# Fitting a nanobody to the strands of a Bacillus IDEAL domain

A site built mostly from β-strands poses a mixed chemical problem. This one puts aromatic and aliphatic side chains among charged ones and polar backbone groups, and a binder that covers it has to repay the cost of displacing water from each polar group it buries.

The target is an IDEAL domain-containing protein from Bacillus: MRNIVEGDWVEALGEVDRRMFHISGYVVKISEGEILVKTTKGKYTAVPKHWVKNLDVTITKDELKALIDLSLDIKDEHLFRMCVRDLQALQDK

The starting nanobody (VHH) is: EVQLAESGGGLVEPGGSLRLSCAASGRIFLLTEMGWGRQAPGKQRELVATINKVGETNYVDSVKGRFTISRDNAKNTVYLQMNSLKPEDTAVYYCNAEQETSNDGSYDSWGQGTQVTVSS

Predicted structure:
Amino acid sequence: MRNIVEGDWVEALGEVDRRMFHISGYVVKISEGEILVKTTKGKYTAVPKHWVKNLDVTITKDELKALIDLSLDIKDEHLFRMCVRDLQALQDK
Amino acid sequence: EVQLAESGGGLVEPGGSLRLSCAASGRIFLLTEMGWGRQAPGKQRELVATINKVGETNYVDSVKGRFTISRDNAKNTVYLQMNSLKPEDTAVYYCNAEQETSNDGSYDSWGQGTQVTVSS
Repeated sequence: MRNIVEGDWVEALGEVDRRMFHISGYVVKISEGEILVKTTKGKYTAVPKHWVKNLDVTITKDELKALIDLSLDIKDEHLFRMCVRDLQALQDK
Repeated sequence: EVQLAESGGGLVEPGGSLRLSCAASGRIFLLTEMGWGRQAPGKQRELVATINKVGETNYVDSVKGRFTISRDNAKNTVYLQMNSLKPEDTAVYYCNAEQETSNDGSYDSWGQGTQVTVSS
């Protein structure tokens, strides 16, 4: 698996105390042993790096549209521009 | 489980100040937001202040300008600085922590509470 970088869309899966956790989102910050992810629900949470199972997550058009709406609500220009670019790429045939 | 330990409550005169602290321990992974709620006698608990991992805060209108929430991520501790206290701020104050879940969004944990009484 290639190195995780800021801006990667990731899927992370882990188990703690017999609970399964499935986190999908955008890597905001990388630290030793963990990454800070802005989830597809707009929350910020830290996950262990070894939970990352997929760095080539395909984000759906509906998910991108929801993140665009979120980025406008929280005034996150970088997230907005990235999501718009990715949405346009998916809409091209 | 997440364990939440509140402190800093007490009796204070109107116009006075108190600082509440809440330390989270135990299963603190995947915490998203922490905050404070309060419950006055005979009323429903209301969330009064929240802060997320990037420091974004929200307050109810009745405490804006008087209360300040802050977070020490290294200690998993939140603080509520309460200034210009009024009798209507009298309540049990509860620490709140939210965790991300995979299926239905979030799960909230609440502390045991600390009494704040504002009385002359």

Every structure and binding outcome here comes from a computer model's assessment of the interface, with nothing measured. Numbering is sequential along each chain and follows no antibody scheme. Mutations are always in the binder, and each variant is built on and compared with the reference, meaning the best design so far. The first reference is the starting nanobody, which the model cannot place reliably on the target.

## The three CDRs and the strand face

The L30V/V54A/S102I variant, set against the reference, is predicted to be a weaker binder. It trims one side chain each in CDR1 and CDR2 and adds a hydrophobic one in CDR3. Neither design docks convincingly, so there are no contacts to explain the difference.

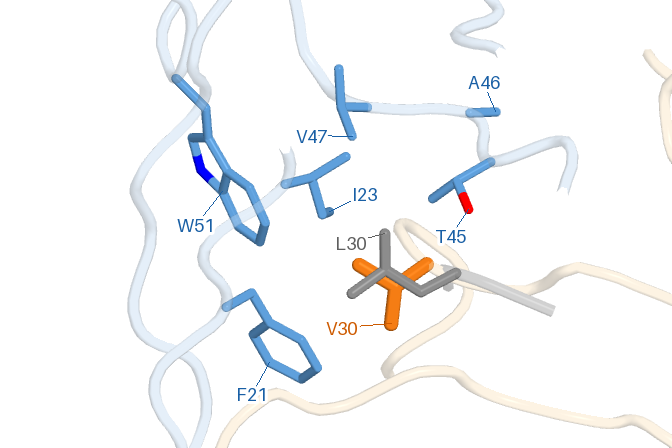
L30V near target F21, I23 and W51, with the old side chain gray, the new one orange and target residues blue. Dashes in these pictures mark polar contacts in a single prediction; the discussion ignores those that don't recur across predictions.

The L31Q/E100L/S102Q variant is predicted to bind the target better. A defined pose appears, with the backbone of Q31 in CDR1 hydrogen bonding to target T45. In CDR3, L100 rests against that same threonine, while Q102 lies on target R19 and F21 and hydrogen bonds to the M20 backbone. Leucine plausibly covers this surface more cheaply than a charged glutamate, though the credit belongs to the trio. All three carry forward.

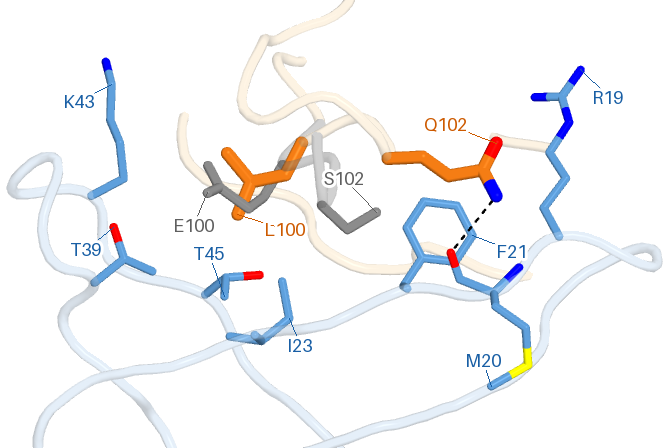
E100L and S102Q with target R19, M20, F21 and T45.

After T32D, E98P and Q102R, the binder is expected to show a large loss in affinity. In the reference, T32 leans on target K43, E98 forms a salt bridge with it, and Q102 sits by target R19. The variant has no dependable pose. Proline removes the salt-bridging acid and restricts the backbone, and arginine may repel R19, so there are several suspects.

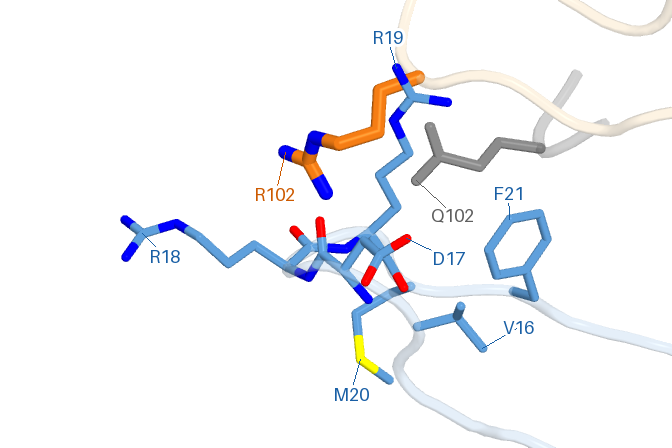
Q102R near target R19, M20 and F21, with the variant laid onto the earlier design's pose.

Honestly, the T32V/E98D mutant looks like a big step backward in predicted binding. These conservative changes both affect residues touching target K43, and the model again fails to settle on a pose. Valine has threonine's shape without its hydroxyl, and aspartate has glutamate's charge with less reach. Either detail could matter.

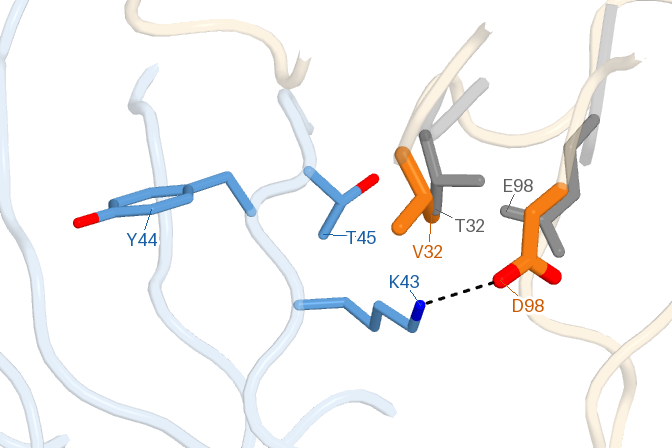
T32V and E98D beside target K43, Y44 and T45.

## CDR2 and the body of CDR3

With K53L and T101I in place, the binder outperforms the reference in the model. K53 in CDR2 lies against target L36 and Y44, and leucine keeps both contacts and adds T45, presumably suiting that patch better without a charge. In CDR3, T101 only grazes target F21, whereas I101 makes a backbone-to-backbone hydrogen bond with H22.

The neighbors adjust too. Binder L100 reaches target I23, N103 bonds to the target S24 backbone, and T32 trades its K43 contact for a hydrogen bond to the Y44 backbone. Q102 gives up target R19 and M20. This pair joins the reference.

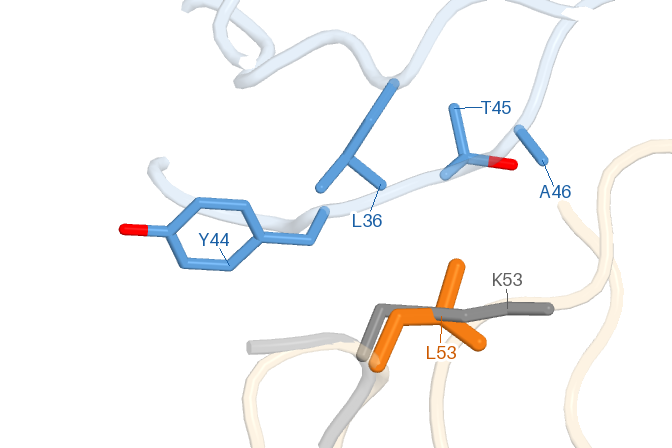
K53L with target L36, Y44, T45 and A46.

The Q31I/Q102S/G105D variant, set against that reference, is a stronger predicted binder. Position 31 keeps its bond to target T45, which uses the binder's backbone and needs no particular side chain. Position 102, now serine again, still just brushes target H22 and I23, and 105 has no lasting contact either way. The visible change is next door, where binder D104 goes from resting on target K41 to forming a salt bridge with it. That may explain the gain, and all three mutations are kept.

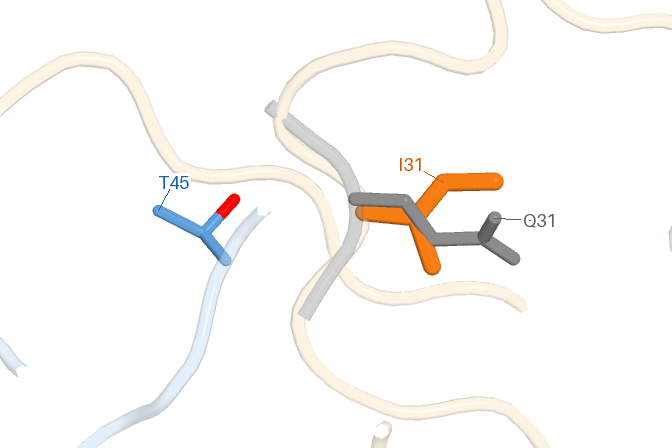
Q31I beside target T45.

The Q99L variant is computed to bind the target better. Neither glutamine nor leucine at this CDR3 position holds a contact with the target, so the contacts do not explain it. An effect on the loop's own shape is possible. L99 becomes part of the reference.

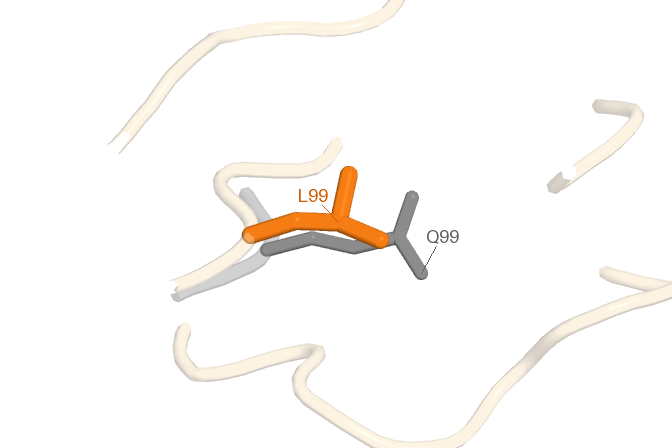
Q99L, with no target residue close enough to be drawn.

After L30F, I31V and I101F, the model expects a loss in affinity relative to the reference. L30 sits on target F21 and I23 while its backbone bonds to T45 and A46. Phenylalanine keeps all of that and adds V47 and W51. V31 retains its bond to target T45, and F101 retains the H22 bond while adding R19 and F21. The contacts offer no reason for the decline, a useful warning that touching more residues need not mean fitting better.

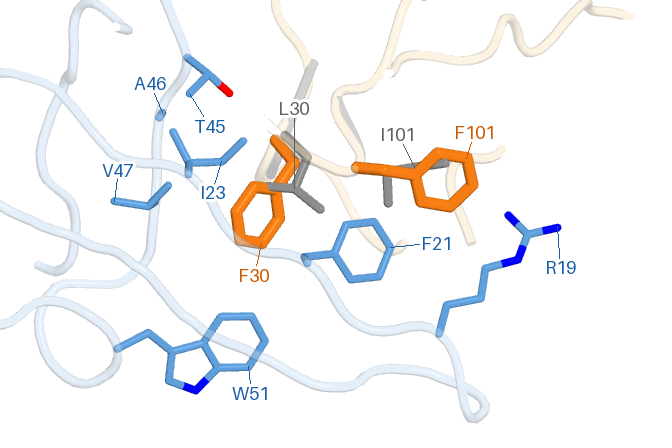
L30F and I101F with target R19, F21, I23, V47 and W51.

The I28T/L53K/L100E mutant looks like a major step backward in the prediction. No reliable pose survives. I28 has no stable target contact to lose, but L53 covers target L36, Y44 and T45, and L100 covers I23 and T45. Restoring charges at those two positions is the likely problem, consistent with the earlier gains when the leucines came in.

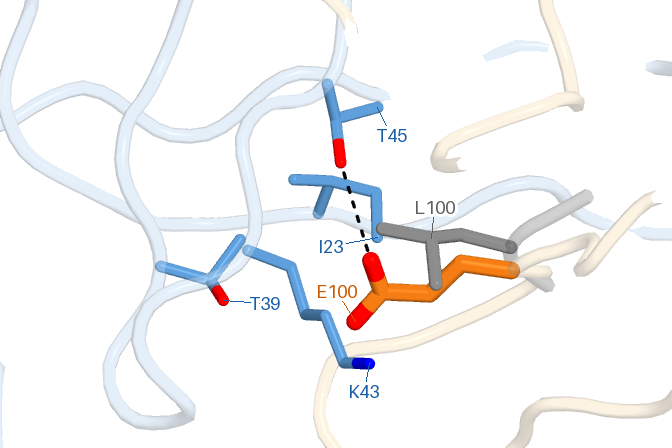
L100E near target I23, T39, K43 and T45.

## Around target K43 and H22

With T32I in place, the binder is predicted to underperform the reference. Threonine's hydrogen bond to the target Y44 backbone goes, and isoleucine presses on K43 instead. Binder E98 loses its salt bridge to that lysine, and N103 shifts from target T39 to I23. This single mutation suggests that a small hydroxyl side chain is worth more here than added hydrophobic surface.

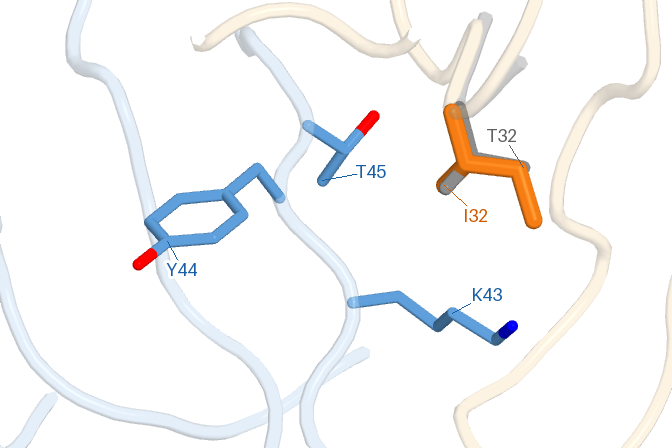
T32I beside target K43, Y44 and T45.

The N52S/I101V/S102G variant, set against the reference, is a weaker binder in the model. Serine gives up the faint contact that N52 has with target Y44. V101 lies on target F21 but lacks the backbone bond to H22, G102 still skims H22 and I23, and binder N103 leaves target T39. A smaller residue at 101 next to a flexible glycine may loosen the loop's backbone pairing.

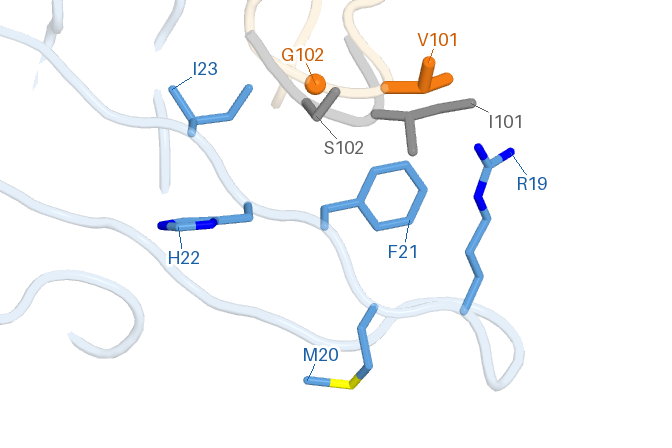
I101V and S102G with target F21, H22 and I23.

The I101T/S102G/Y107E variant is expected to bind the target worse. E107 turns tyrosine's marginal contact with target R19 into a salt bridge. However, T101 loses the H22 bond and only brushes R19 and F21, binder T32 swaps its Y44 backbone bond for contact with K43, and N103 again leaves T39. The new charge pair apparently cannot make up for those losses.

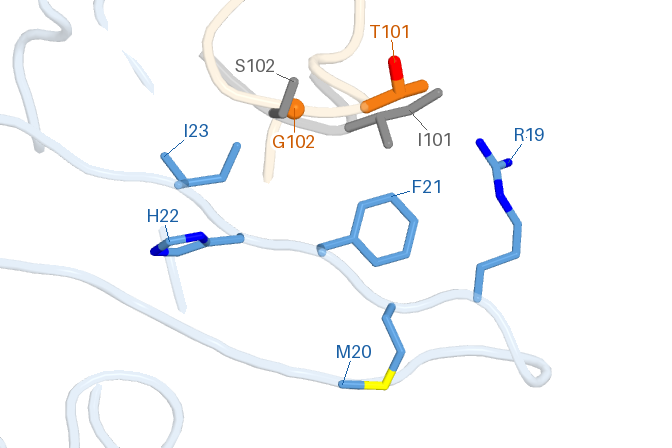
I101T and S102G with target R19, F21, H22 and I23.

## CDR1 and its neighboring loops

After L30I, the binder shows a computed loss in affinity. Isoleucine keeps target F21 and finds W51, but loses I23 and both backbone bonds, to T45 and A46. Binder I31 also loses its T45 bond, and N103 loses a bond to target S24. New contacts from binder E1 to target D17 and from F29 to V16 do not compensate. The two side chains are isomers, so branching right beside the backbone is a plausible cause of the disrupted pairing.

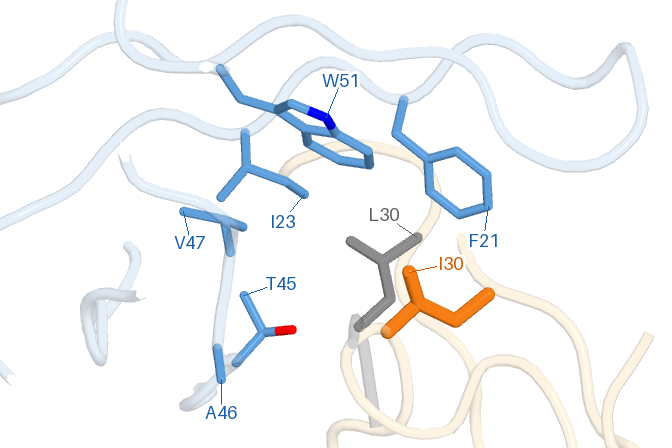
L30I with target F21, I23, T45, A46 and W51.

The R27G/N52L mutant looks like a step backward in modelled binding. R27 in CDR1 rests on target V16, and glycine has no side chain to do that with. L52 does not hold even asparagine's light touch on target Y44, although binder L100 gains contact with K43. Losing V16 coverage or making CDR1 more flexible could account for the result.

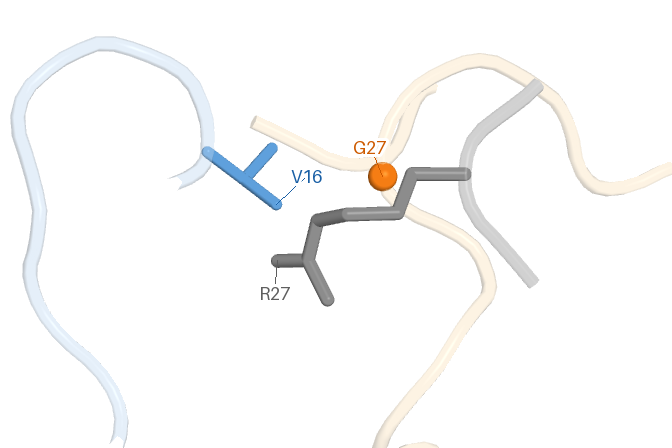
R27G beside target V16.

With L53F, N103D and Y107K in place, the binder falls far below the reference in predicted affinity. F53 keeps leucine's contacts and adds target A46, while K107 drifts clear of R19. The big change is at 103, where asparagine hydrogen bonds to target T40 and to both the side chain and backbone of S24, and rests on T39. Aspartate merely grazes H22, I23 and K41.

Binder I101 also loses its H22 bond, L100 loses I23, and T32 slips from the Y44 backbone to K43. Aspartate lacks asparagine's hydrogen-donating amide, which makes it the leading suspect, though it is not tested alone.

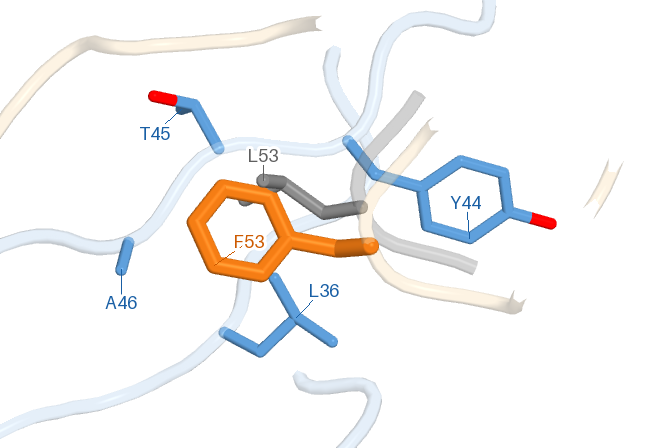
L53F with target L36, Y44, T45 and A46.

The F29W/L53V/E98Y variant, set against the reference, is predicted to be a much weaker binder. F29 lies across target E34, V47 and P48, whereas tryptophan keeps only P48 and moves to W51. V53 reaches only target Y44, and Y98 gives up the K43 salt bridge without a replacement. Binder N103 loses a bond to target S24, while R27 gains a salt bridge with D17. With contacts lost at all three mutated positions, the damage may well be shared.

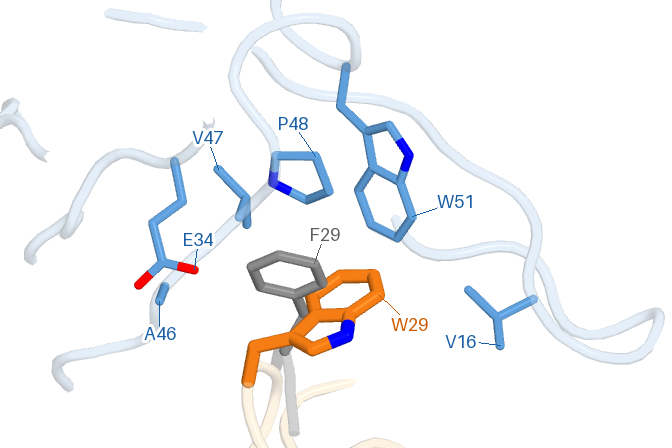
F29W with target E34, V47, P48 and W51.

The T32F variant is modelled to bind the target far worse. Like isoleucine, phenylalanine sits on target K43, cannot reproduce the bond to the Y44 backbone, and costs binder E98 its salt bridge. This time I31 also loses its bond to target T45, although F29 picks up V16. The larger ring seems to spread the disturbance along CDR1.

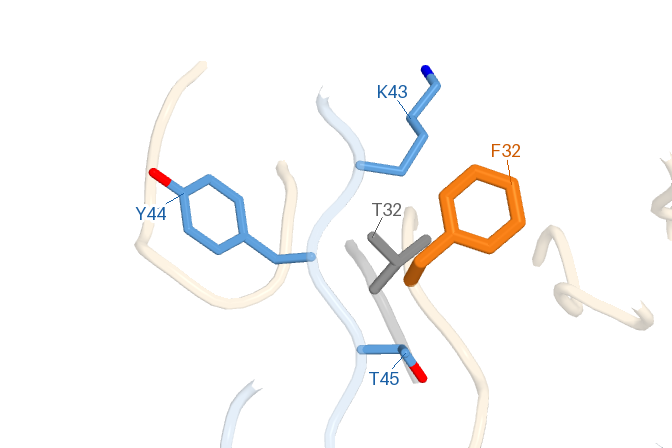
T32F beside target K43, Y44 and T45.

After L30Q, I101L and D104S, the binder is expected to lose affinity relative to the reference. Q30 preserves the backbone bonds to target T45 and A46 and the F21 contact, but exchanges I23 for W51. L101 keeps the H22 bond and adds R19, while S104 reduces the K41 salt bridge to a glancing contact. Binder L100 also leaves target I23, N103 moves from T39 to I23, and E1 bonds to D17. The missing charge pair and the loss of both leucine contacts with I23 are reasonable explanations.

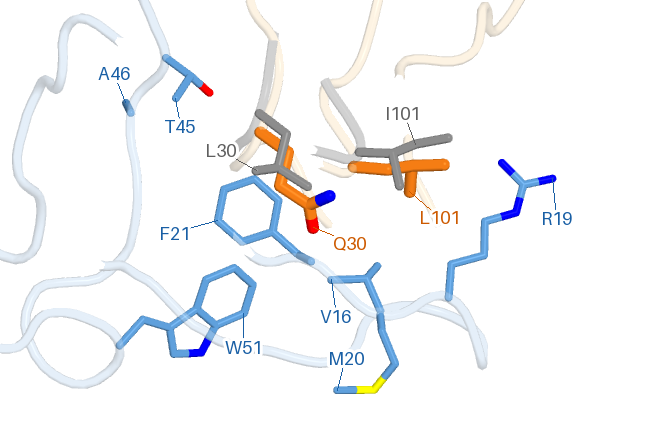
L30Q and I101L with target R19, F21, T45, A46 and W51.

## The interface as a whole

The best design overall is the reference established by Q99L: EVQLAESGGGLVEPGGSLRLSCAASGRIFLITEMGWGRQAPGKQRELVATINLVGETNYVDSVKGRFTISRDNAKNTVYLQMNSLKPEDTAVYYCNAELLISNDDSYDSWGQGTQVTVSS

It differs from the start by L31I, K53L, Q99L, E100L, T101I and G105D. Its predicted binding is far better than the starting nanobody's, though the modelled interface is only moderately confident.

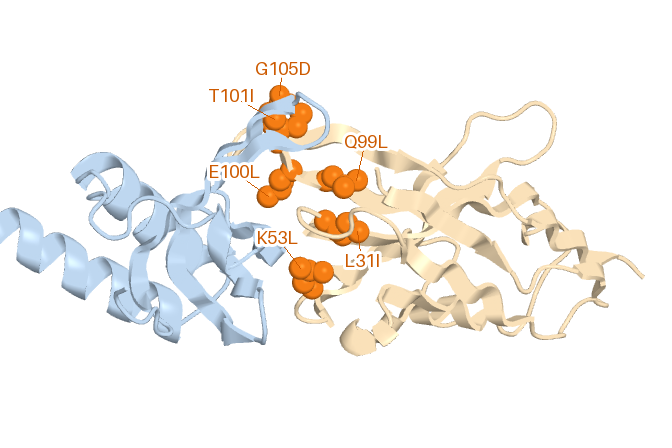
The whole final complex, with the target pale blue, the binder pale orange and side chains that differ from the start as orange spheres.

The predictions favor a binder that hydrogen bonds along the target's strands, with CDR1 positions 30 to 32 meeting target Y44 to A46 and the backbone of 101 meeting H22. Single mutations support leucine over isoleucine at 30, and threonine over bulky hydrophobic residues at 32. They also favor leucine over glutamine at 99, for reasons the contacts leave open.

The remaining preferences are inferred from combined mutations. The model favors moderate-sized hydrophobic side chains, with L53 on target L36 and Y44, L100 on I23 and T45, and isoleucine at 31 and 101. F29 covers target V47 and P48, and R27 covers V16. On the polar side, it favors the amide of N103 at target S24 and T40, and the acids E98 and D104 opposite K43 and K41.

The things to avoid, on these predictions, are charge at 53 or 100, bulk at 32, and loss of the amide at 103 or the glutamate at 98. Be wary, too, of any extra aromatic contact or salt bridge that comes at the expense of the hydrogen bonds along the strands.